# Substitutions in an antibody Fv against an Aeromonas AlpA family protein

Target, an AlpA family phage regulatory protein from Aeromonas: MNQKATRSTYIKGAERLHADPHATADVKPSSPAARSYHFLLIREVLALIPVSKTTWYDGIRKGIYPKGYSLGGRSVAWRSCDIEDLMQKLVGGM

Starting Fv, numbered sequentially along each chain: VH: EVQLVQSGAEVKKPGASVKVSCKASGYTFTDSAIHWVRQAPGQGLEWIGGIYPAFSMTFYRRKFQGRVTMTADTSTSTVYMELSSLRSEDTAVYYCARSLHGKLYFDYWGQGTLVTVSS VL: DVQVTQSPSSLSASVGDRVTITCRSSESLEFDPNENLLSWYLHKPGKAPQLLIYEASNRASGVPDRFSGSGSGTDFTLTISSLQPEDFATYYCQQDLRLPFTFGQGTKVEIK

Modelled complex:
């Protein structure tokens, strides 16, 4: 957890891979469709997906919500396309 | 300096559609969201929805879902809001407003566009 | 939906008066410690709304020192320390914690 140190709720080992903005710095998604996206910060995400931070990060750990991407240091963001897909799933499903 | 300049007043009949434009200048258009807020006569402010122009992601207040469409043209730095199936209750001044990346309060607003729906 | 309710709905005041307006939210607007997602706007007929205060207590650029915001959680206050002629307007609070973004019903400040 060096560059992506969890100073808050993500200190626990199992949870460091999840809700922390410190999600592993993955290679940029190179989807075949090359979907356009922009990064959304947690404040914007939780405005659009109306759940608590705890619920959000727990859902990421359980595979319900999309993982975040490291922006370098301790900042994590979510791809807008992943959030848009989630919003459509929530409207269409429940 | 940041400016949001809206299209002029519109008069429409019930059942018609209206498309209001909002041209942005003085900042990087793709670094923000544009929201639409209206005020009917004698009423308070009502948020309608917004758009992230960089990737055309829209989000609407539920009561407008199905009647509102927001689009962006990055080549002209312009956002459009189209409201369909107009009724007299849609008579209002419509404002566009900017929120900066990572924020969702409205720091700059357009001058407003009066839309009148009357028979 | 998060509801925000202002009090009073209207008030009369004289130039130089200290004015306070309250905004109460149906749920906490605290996102992080010392980060409460409540904004205040000034609105005059025929003009665009103007941001006064963001995140409960920060003055927007160009807003005079006589405007201040305070509060946290569910209870917030806008204070105008010495009312000026240009301050007669309607004031709105607004939450941006989650969709839909909602405004208070407004507080009209009129000349006494």
């Amino acid at each position: 957890m060096n560059q992506k140190a969890t100073r808050s709720t993500y200190i626990k080992g199992a949870e460091r891979l999840h809700a922390d903005p410190h999600a592993t710095a993955d290679v940029k998604p190179s989807s075949p469709a090359a979907r356009s996206y922009h990064f959304l910060l947690i404040r914007e995400v939780l405005a659009l997906i109306p759940v608590s931070k705890t619920t959000w990060y727990d859902g990421i750990r359980k595979g319900i919500y999309p993982k975040g991407y490291s922006l370098g240091g301790r900042s994590v963001a979510w791809r807008s396309c992943d959030i848009e897909d989630l919003m459509q799933k929530l409207v269409g499903g429940m | 300096e940041v400016q949001l300049v809206q299209s002029g007043a519109e008069v429409k009949k019930p059942g018609a559609s209206v498309k209001v434009s909002c041209k942005a200048s003085g900042y990087t258009f793709t670094d923000s969201a544009i929201h639409w807020v209206r005020q009917a006569p004698g009423q308070g402010l009502e948020w309608i929805g917004g758009i992230y122009p960089a990737f055309s992601m829209t989000f609407y207040r539920r009561k407008f879902q199905g009647r509102v469409t927001m689009t962006a043209d990055t080549s002209t730095s312009t956002v459009y809001m189209e409201l369909s199936s107009l009724r007299s209750e849609d008579t209002a001044v419509y404002y566009c407003a900017r929120s900066l990346h990572g924020k969702l309060y409205f720091d700059y607003w357009g001058q407003g566009t009066l839309v009148t729906v009357s028979s | 939906d998060v509801q925000v309710t202002q009090s009073p709905s209207s008030l009369s005041a004289s130039v130089g008066d200290r004015v306070t307006i309250t905004c109460r939210s149906s749920e906490s607007l605290e996102f992080d410690p010392n980060e409460n997602l409540l904004s205040w706007y000034l609105h005059k007929p025929g003009k665009a709304p103007q941001l006064l205060i963001y995140e409960a207590s920060n003055r927007a650029s160009g807003v005079p020192d006589r405007f201040s915001g305070s509060g946290s959680g569910t209870d917030f206050t806008l204070t105008i320390s010495s009312l000026q002629p240009e301050d007669f307007a309607t004031y709105y609070c607004q939450q941006d914690l989650r969709l839909p973004f909602t405004f208070g019903q407004g507080t009209k400040v009129e000349i006494k």

Every structure and effect on binding described here was computed, not measured in an experiment.

Round 1. The mutant carried light Glu30→Leu and light Arg98→Ala; predicted target binding was greatly diminished from the start. Arg98, in CDR-L3, had rested against target Ala47 and Pro50, while Glu30, in CDR-L1, had made no steady contact. The variant could not be placed reliably. Lost packing was a plausible cause, but neither substitution could be blamed alone.

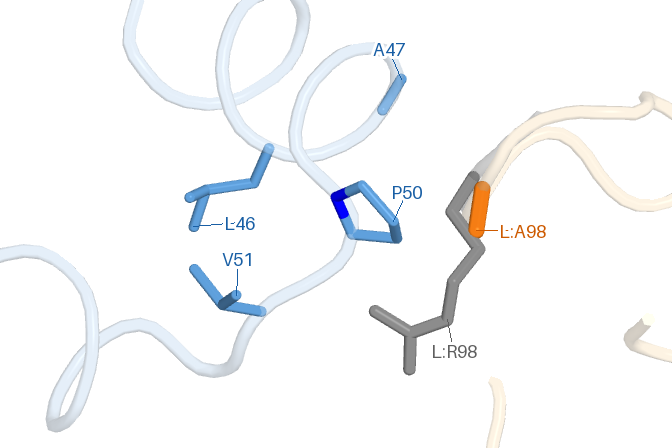
Light Arg98→Ala, with the old side chain in gray, the new one in orange, and target Leu46, Ala47, Pro50 and Val51 in blue. In every panel, a dashed line is a polar contact in that particular model; only those that persist from model to model count as bonds in the text.

Round 2. Per the model, heavy His101→Leu with light Phe31→Tyr probably lowered affinity sharply. His101, in CDR-H3, had hydrogen-bonded to the backbone of target Phe39. Phe31, in CDR-L1, had nestled among target Ile42, Arg43, Leu46 and Lys53. No dependable pose emerged, but a leucine side chain cannot form that bond, and tyrosine's hydroxyl may have suited the largely nonpolar patch poorly.

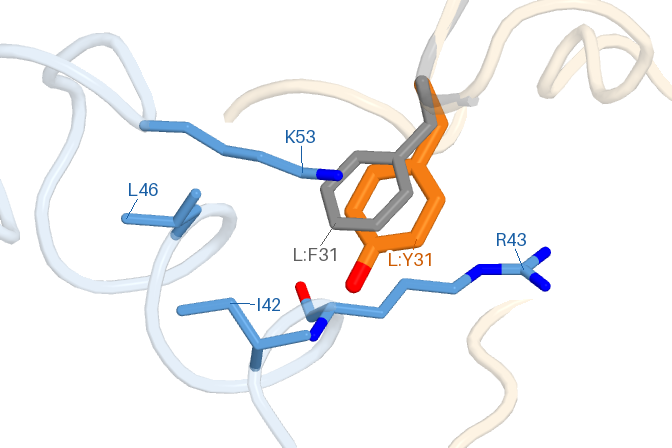
Light Phe31→Tyr beside target Ile42, Arg43, Leu46 and Lys53.

Round 3. Against the running best, the light Asp32→Glu variant tied on predicted affinity. The longer CDR-L1 acid kept the salt bridge to target Lys53. As the pose shifted, light Phe31 lost its packing against that lysine and heavy Tyr52 reached target Tyr10. Either acid seemed adequate, and Asp32 stayed.

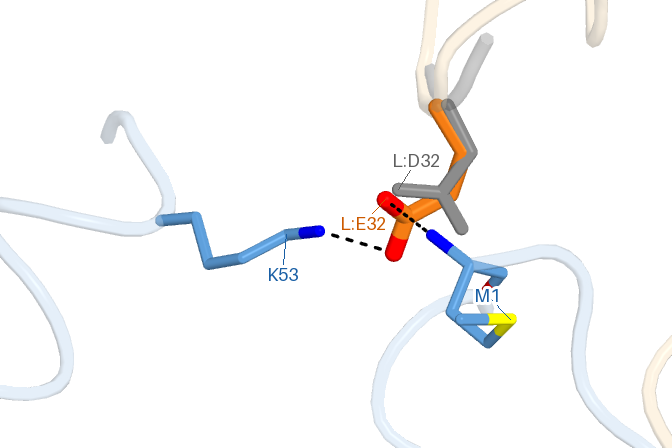
Light Asp32→Glu with target Met1 and Lys53.

Round 4. The mutant combined heavy Tyr52→Lys and light Leu37→Asn; modelled binding was diminished. Tyr52, in CDR-H2, had lain against target Leu40 and Glu44 and hydrogen-bonded to the latter. Leu37, in CDR-L1, had leaned on target Arg43. Both substitutions traded packing surface for polarity, though without a trustworthy pose their effects remained unclear.

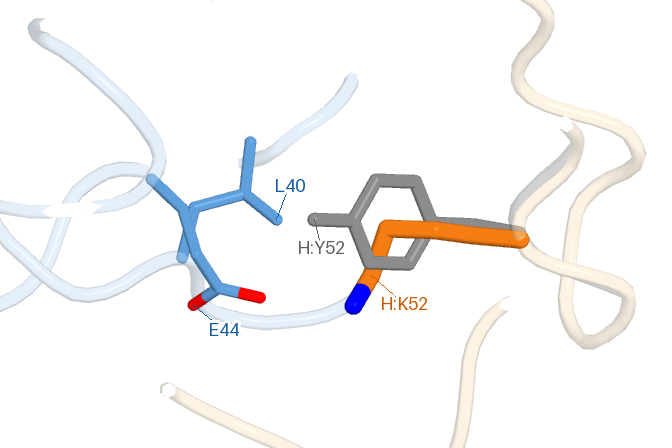
Heavy Tyr52→Lys near target Leu40 and Glu44.

Round 5. Per the model, heavy Met57→Val with light Leu37→Tyr probably cost a great deal of affinity. Met57, in CDR-H2, had spanned target Leu40, Glu84 and Met87. Valine may have been too short there, or tyrosine too bulky beside target Arg43. The variant's placement was too uncertain to tell.

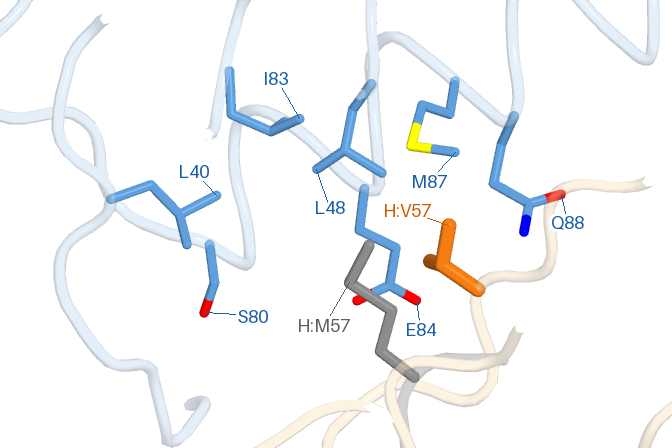
Heavy Met57→Val among target Leu40, Ile83, Glu84 and Met87.

Round 6. Against the running best, the heavy Met57→Ile variant lost heavily on computed affinity, and no convincing complex was found. Isoleucine is hydrophobic and similar in size, but it branches near the backbone. The surface around target Leu40 and Glu84 therefore seemed to need methionine's slender, flexible reach.

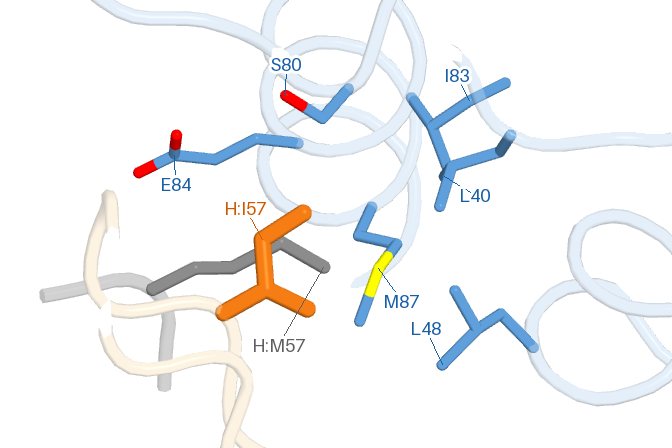
Heavy Met57→Ile with target Leu40, Ile83, Glu84 and Met87.

Round 7. The mutant carried heavy Tyr52→Thr; predicted binding fell steeply. Threonine kept a hydroxyl, but was probably too short to replace the ring against target Leu40 or to reach target Glu44. With no reliable pose, this inference rested on the old contacts.

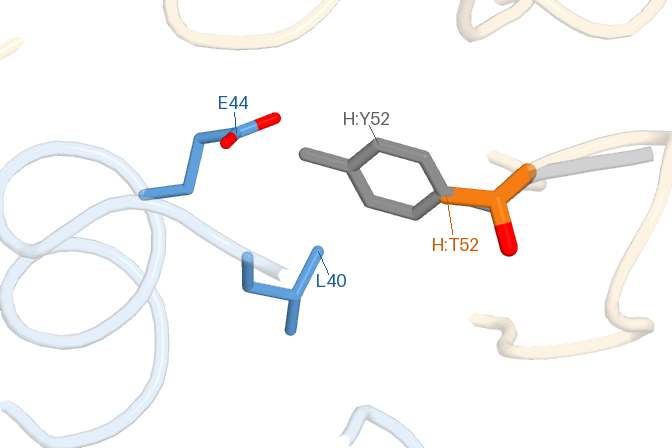
Heavy Tyr52→Thr beside target Leu40 and Glu44.

Round 8. Per the model, heavy His101→Leu alone probably lowered affinity. The binding geometry was unresolved, but leucine had no way to keep the side-chain hydrogen bond to the target Phe39 backbone. The drop was smaller than in round 2, suggesting that light Phe31→Tyr had added a penalty of its own there.

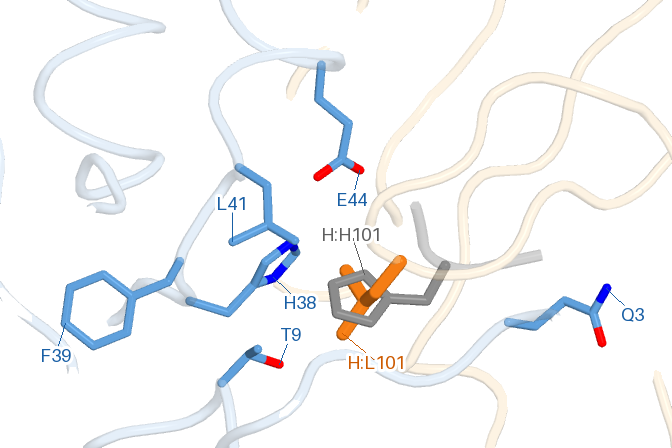
Heavy His101→Leu near target His38, Phe39, Leu41 and Glu44.

Round 9. Against the running best, the variant with heavy His101→Arg and light Leu37→Met won on predicted affinity. Arginine kept the bond to the target Phe39 backbone and added a salt bridge to target Glu44, while methionine maintained the packing against target Arg43. In the shifted pose, heavy Met57 reached target Ile83, the backbones of light Asp96 and Leu97 bonded to target Arg43, and heavy Lys103 no longer sat near that arginine's like charge. Heavy Tyr52 gave up its packing with target Leu40 and its bond to Glu44. Better charge matching may have helped, but the credit could not be divided. Both substitutions were carried forward.

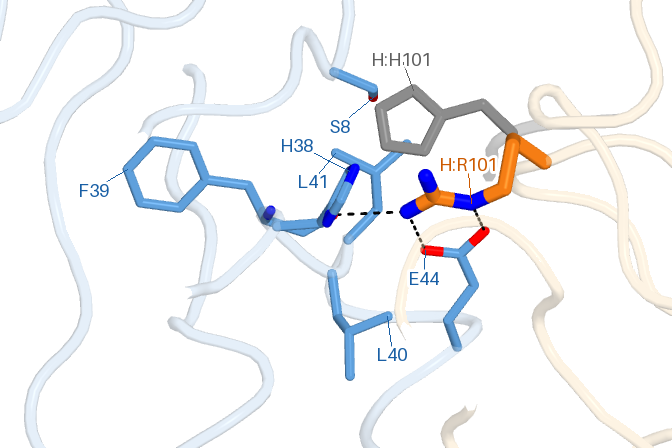
Heavy His101→Arg with target His38, Phe39, Leu40 and Glu44.

Round 10. The mutant carried light Phe31→Met; computed binding was greatly diminished. The ring had touched target Ile42, Arg43, Leu46 and Lys53, and the variant found no well-defined pose. A flexible chain apparently could not stand in for a broad, flat ring on this helical surface.

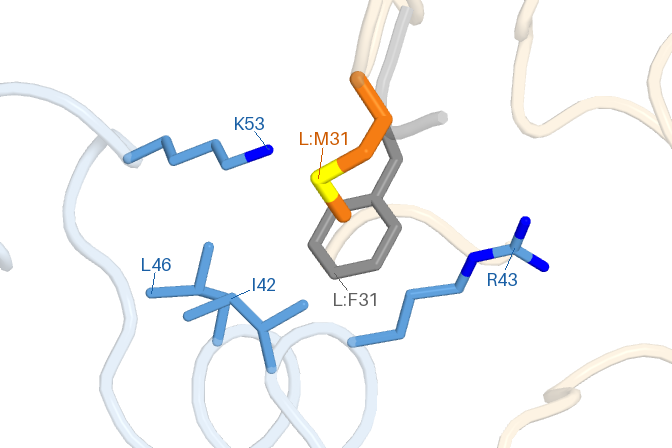
Light Phe31→Met among target Ile42, Arg43, Leu46 and Lys53.

Round 11. Per the model, heavy Arg101→Gly probably reduced affinity. Arginine's bonds to target Phe39 and Glu44 vanished, and glycine only grazed target Ser8 and Thr9. Heavy Tyr52 recovered its earlier contacts, but heavy Met57 slipped off target Leu40 and Ile83, and heavy Gly102 lost its backbone bond to target Glu44. The side chain may thus have helped seat its neighbours as well.

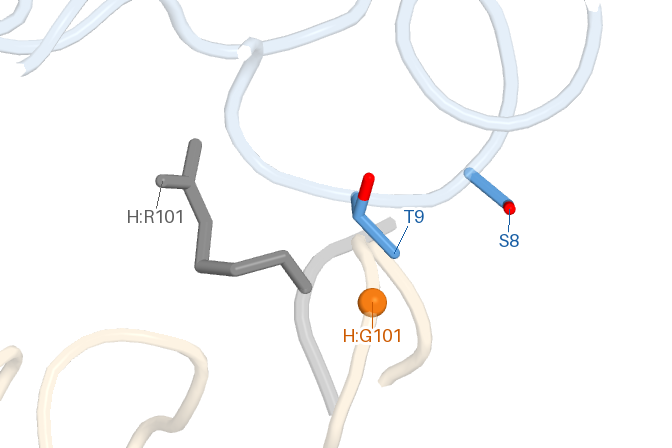
Heavy Arg101→Gly near target Ser8 and Thr9.

Round 12. Against the running best, the variant with heavy Arg101→Asn and light Phe31→Leu lost on modelled affinity. Asparagine merely brushed target His38 and Glu44, and leucine retained only target Arg43 from the ring's former partners. Heavy Tyr52 again regained contacts while heavy Met57 left target Leu40 and Ile83, and target Arg43 exchanged a backbone bond with light Asp96 for one with heavy Gly102. Either smaller side chain could have contributed.

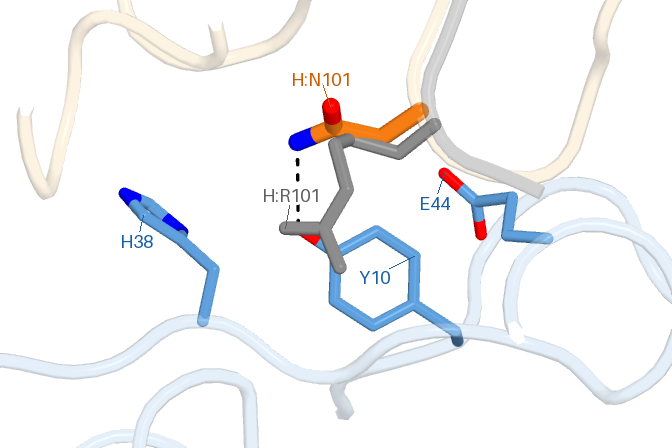
Heavy Arg101→Asn with target Tyr10, His38 and Glu44.

Round 13. The mutant combined heavy Phe59→Gln and light Asp96→Lys; predicted binding dropped sharply. Phe59, in CDR-H2, had covered target Leu48, and Asp96, in CDR-L3, had held target Arg43 through a salt bridge and a backbone hydrogen bond. No credible pose remained. Charge repulsion and lost hydrophobic packing were both reasonable explanations, and this round did not separate them.

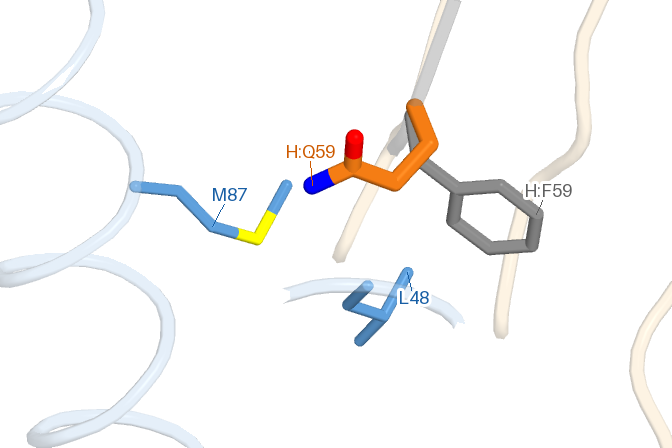
Heavy Phe59→Gln beside target Leu48 and Met87.

Round 14. Per the model, light Phe101→Trp probably lowered affinity. Both rings sat against target Ala47 from CDR-L3, so the contacts did not explain the loss. The pose moved, perhaps to accommodate the larger indole.

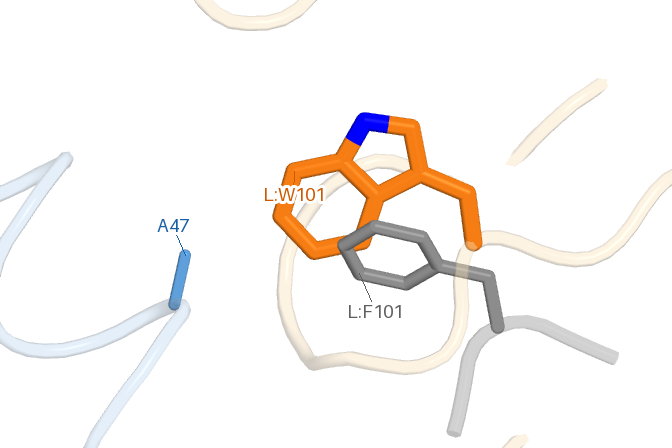
Light Phe101→Trp next to target Ala47.

Round 15. Against the running best, the light Leu99→Val variant won on predicted affinity and was carried forward. This CDR-L3 residue kept both its backbone-to-backbone hydrogen bond with target Ala47 and its packing against target Leu48. The shorter side chain may have fitted more comfortably as the pose shifted, but the contacts showed no clear reason.

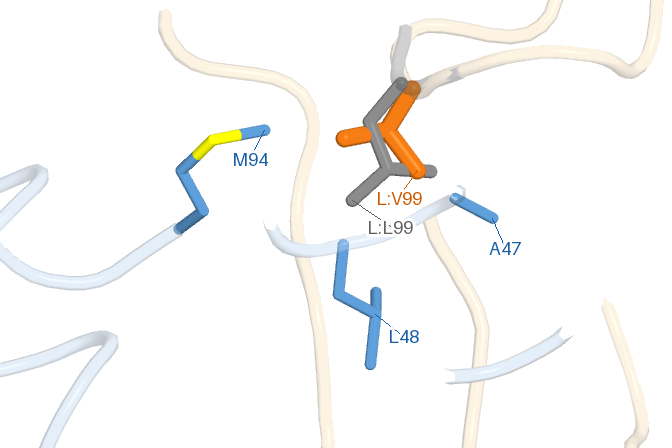
Light Leu99→Val with target Ala47, Leu48 and Met94.

Round 16. The mutant carried heavy Phe55→Thr; modelled binding was enhanced. The CDR-H2 phenylalanine had lain against target His38, Leu40 and Ser80, whereas threonine met target Tyr37 and His38 and hydrogen-bonded to the histidine. Heavy Tyr52 settled against target His38 and Leu40 and regained its bond to Glu44, although heavy Arg101 lost its salt bridge. A small polar residue seemed to suit this target loop while leaving room for the tyrosine. Thr55 joined the running best.

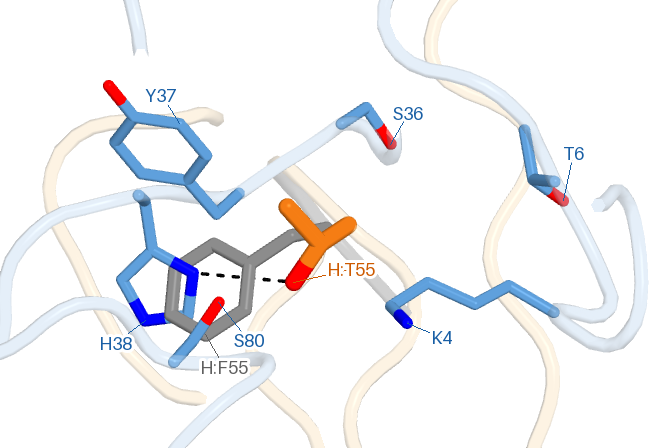
Heavy Phe55→Thr near target Ser36, Tyr37, His38 and Ser80.

Round 17. Per the model, light Arg98→Asn probably left affinity about the same. Asparagine kept contact with target Pro50 but not Ala47, which light Val99 picked up. Light Asp96 also lost its salt bridge to target Arg43. Light position 98 apparently did not require a positive charge, but with no gain, the arginine stayed.

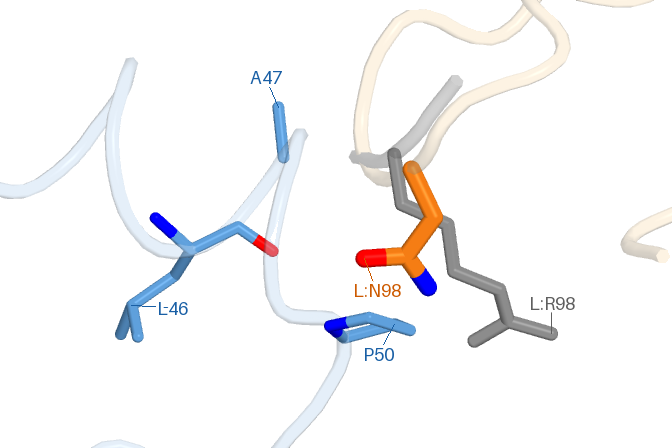
Light Arg98→Asn beside target Leu46, Ala47 and Pro50.

Round 18. Against the running best, the heavy Thr55→Asp variant tied on computed affinity. Aspartate kept threonine's contacts, reached target Ser36, and added hydrogen bonds to target Ser80 and the His38 backbone. The cost of stripping water from a charged group may have offset those bonds. Thr55 was retained.

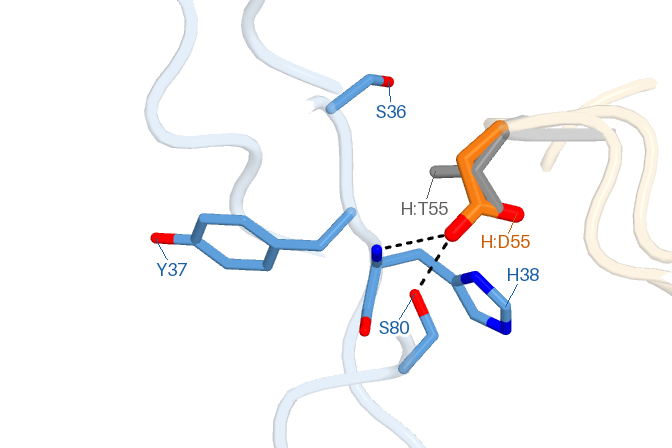
Heavy Thr55→Asp with target Ser36, Tyr37, His38 and Ser80.

The best design overall came from round 16 and was predicted to bind far better than the start. It carried heavy Phe55→Thr and His101→Arg, together with light Leu37→Met and Leu99→Val.

Its sequence: VH: EVQLVQSGAEVKKPGASVKVSCKASGYTFTDSAIHWVRQAPGQGLEWIGGIYPATSMTFYRRKFQGRVTMTADTSTSTVYMELSSLRSEDTAVYYCARSLRGKLYFDYWGQGTLVTVSS VL: DVQVTQSPSSLSASVGDRVTITCRSSESLEFDPNENMLSWYLHKPGKAPQLLIYEASNRASGVPDRFSGSGSGTDFTLTISSLQPEDFATYYCQQDLRVPFTFGQGTKVEIK

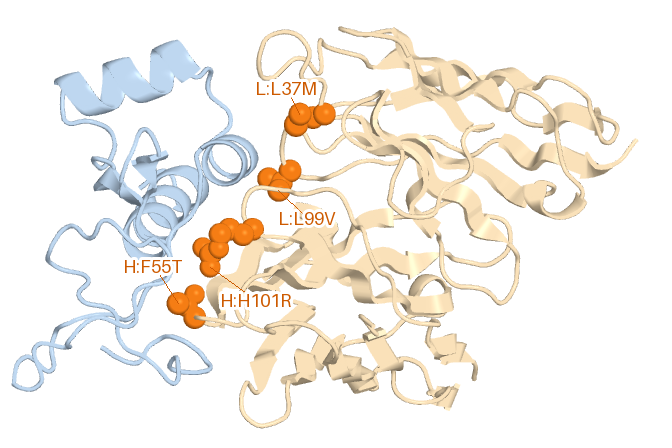
The final complex, with the target in pale blue, the binder in pale orange, and side chains that differ from the start as orange spheres.

The predictions favored a light chain fitted around the target helix bearing Arg43 and Ala47. They preferred phenylalanine at light 31 against target Ile42 and Leu46, and accepted either acid at light 32 opposite target Lys53. In the best design, target Arg43 was held by light Met37, the acidic light Asp96 and backbone hydrogen bonds. Near target Ala47 and Leu48, moderate bulk did best: valine over leucine at light 99, and phenylalanine over tryptophan at light 101.

On the heavy chain, the predictions favored tyrosine at 52 by target Leu40 and Glu44, a small hydrogen-bonding residue at 55 by target His38, and flexible methionine at 57, with Phe59 covering target Leu48. Arginine at heavy 101 outperformed glycine, although it made no steady contact in the final complex. The substitutions to avoid, by these predictions, were those that removed the ring at heavy 52 or light 31, put a branched residue at heavy 57, or left heavy 101 without a polar side chain. A positive charge facing target Arg43 also looked unfavorable, though that substitution was tried only as part of a pair.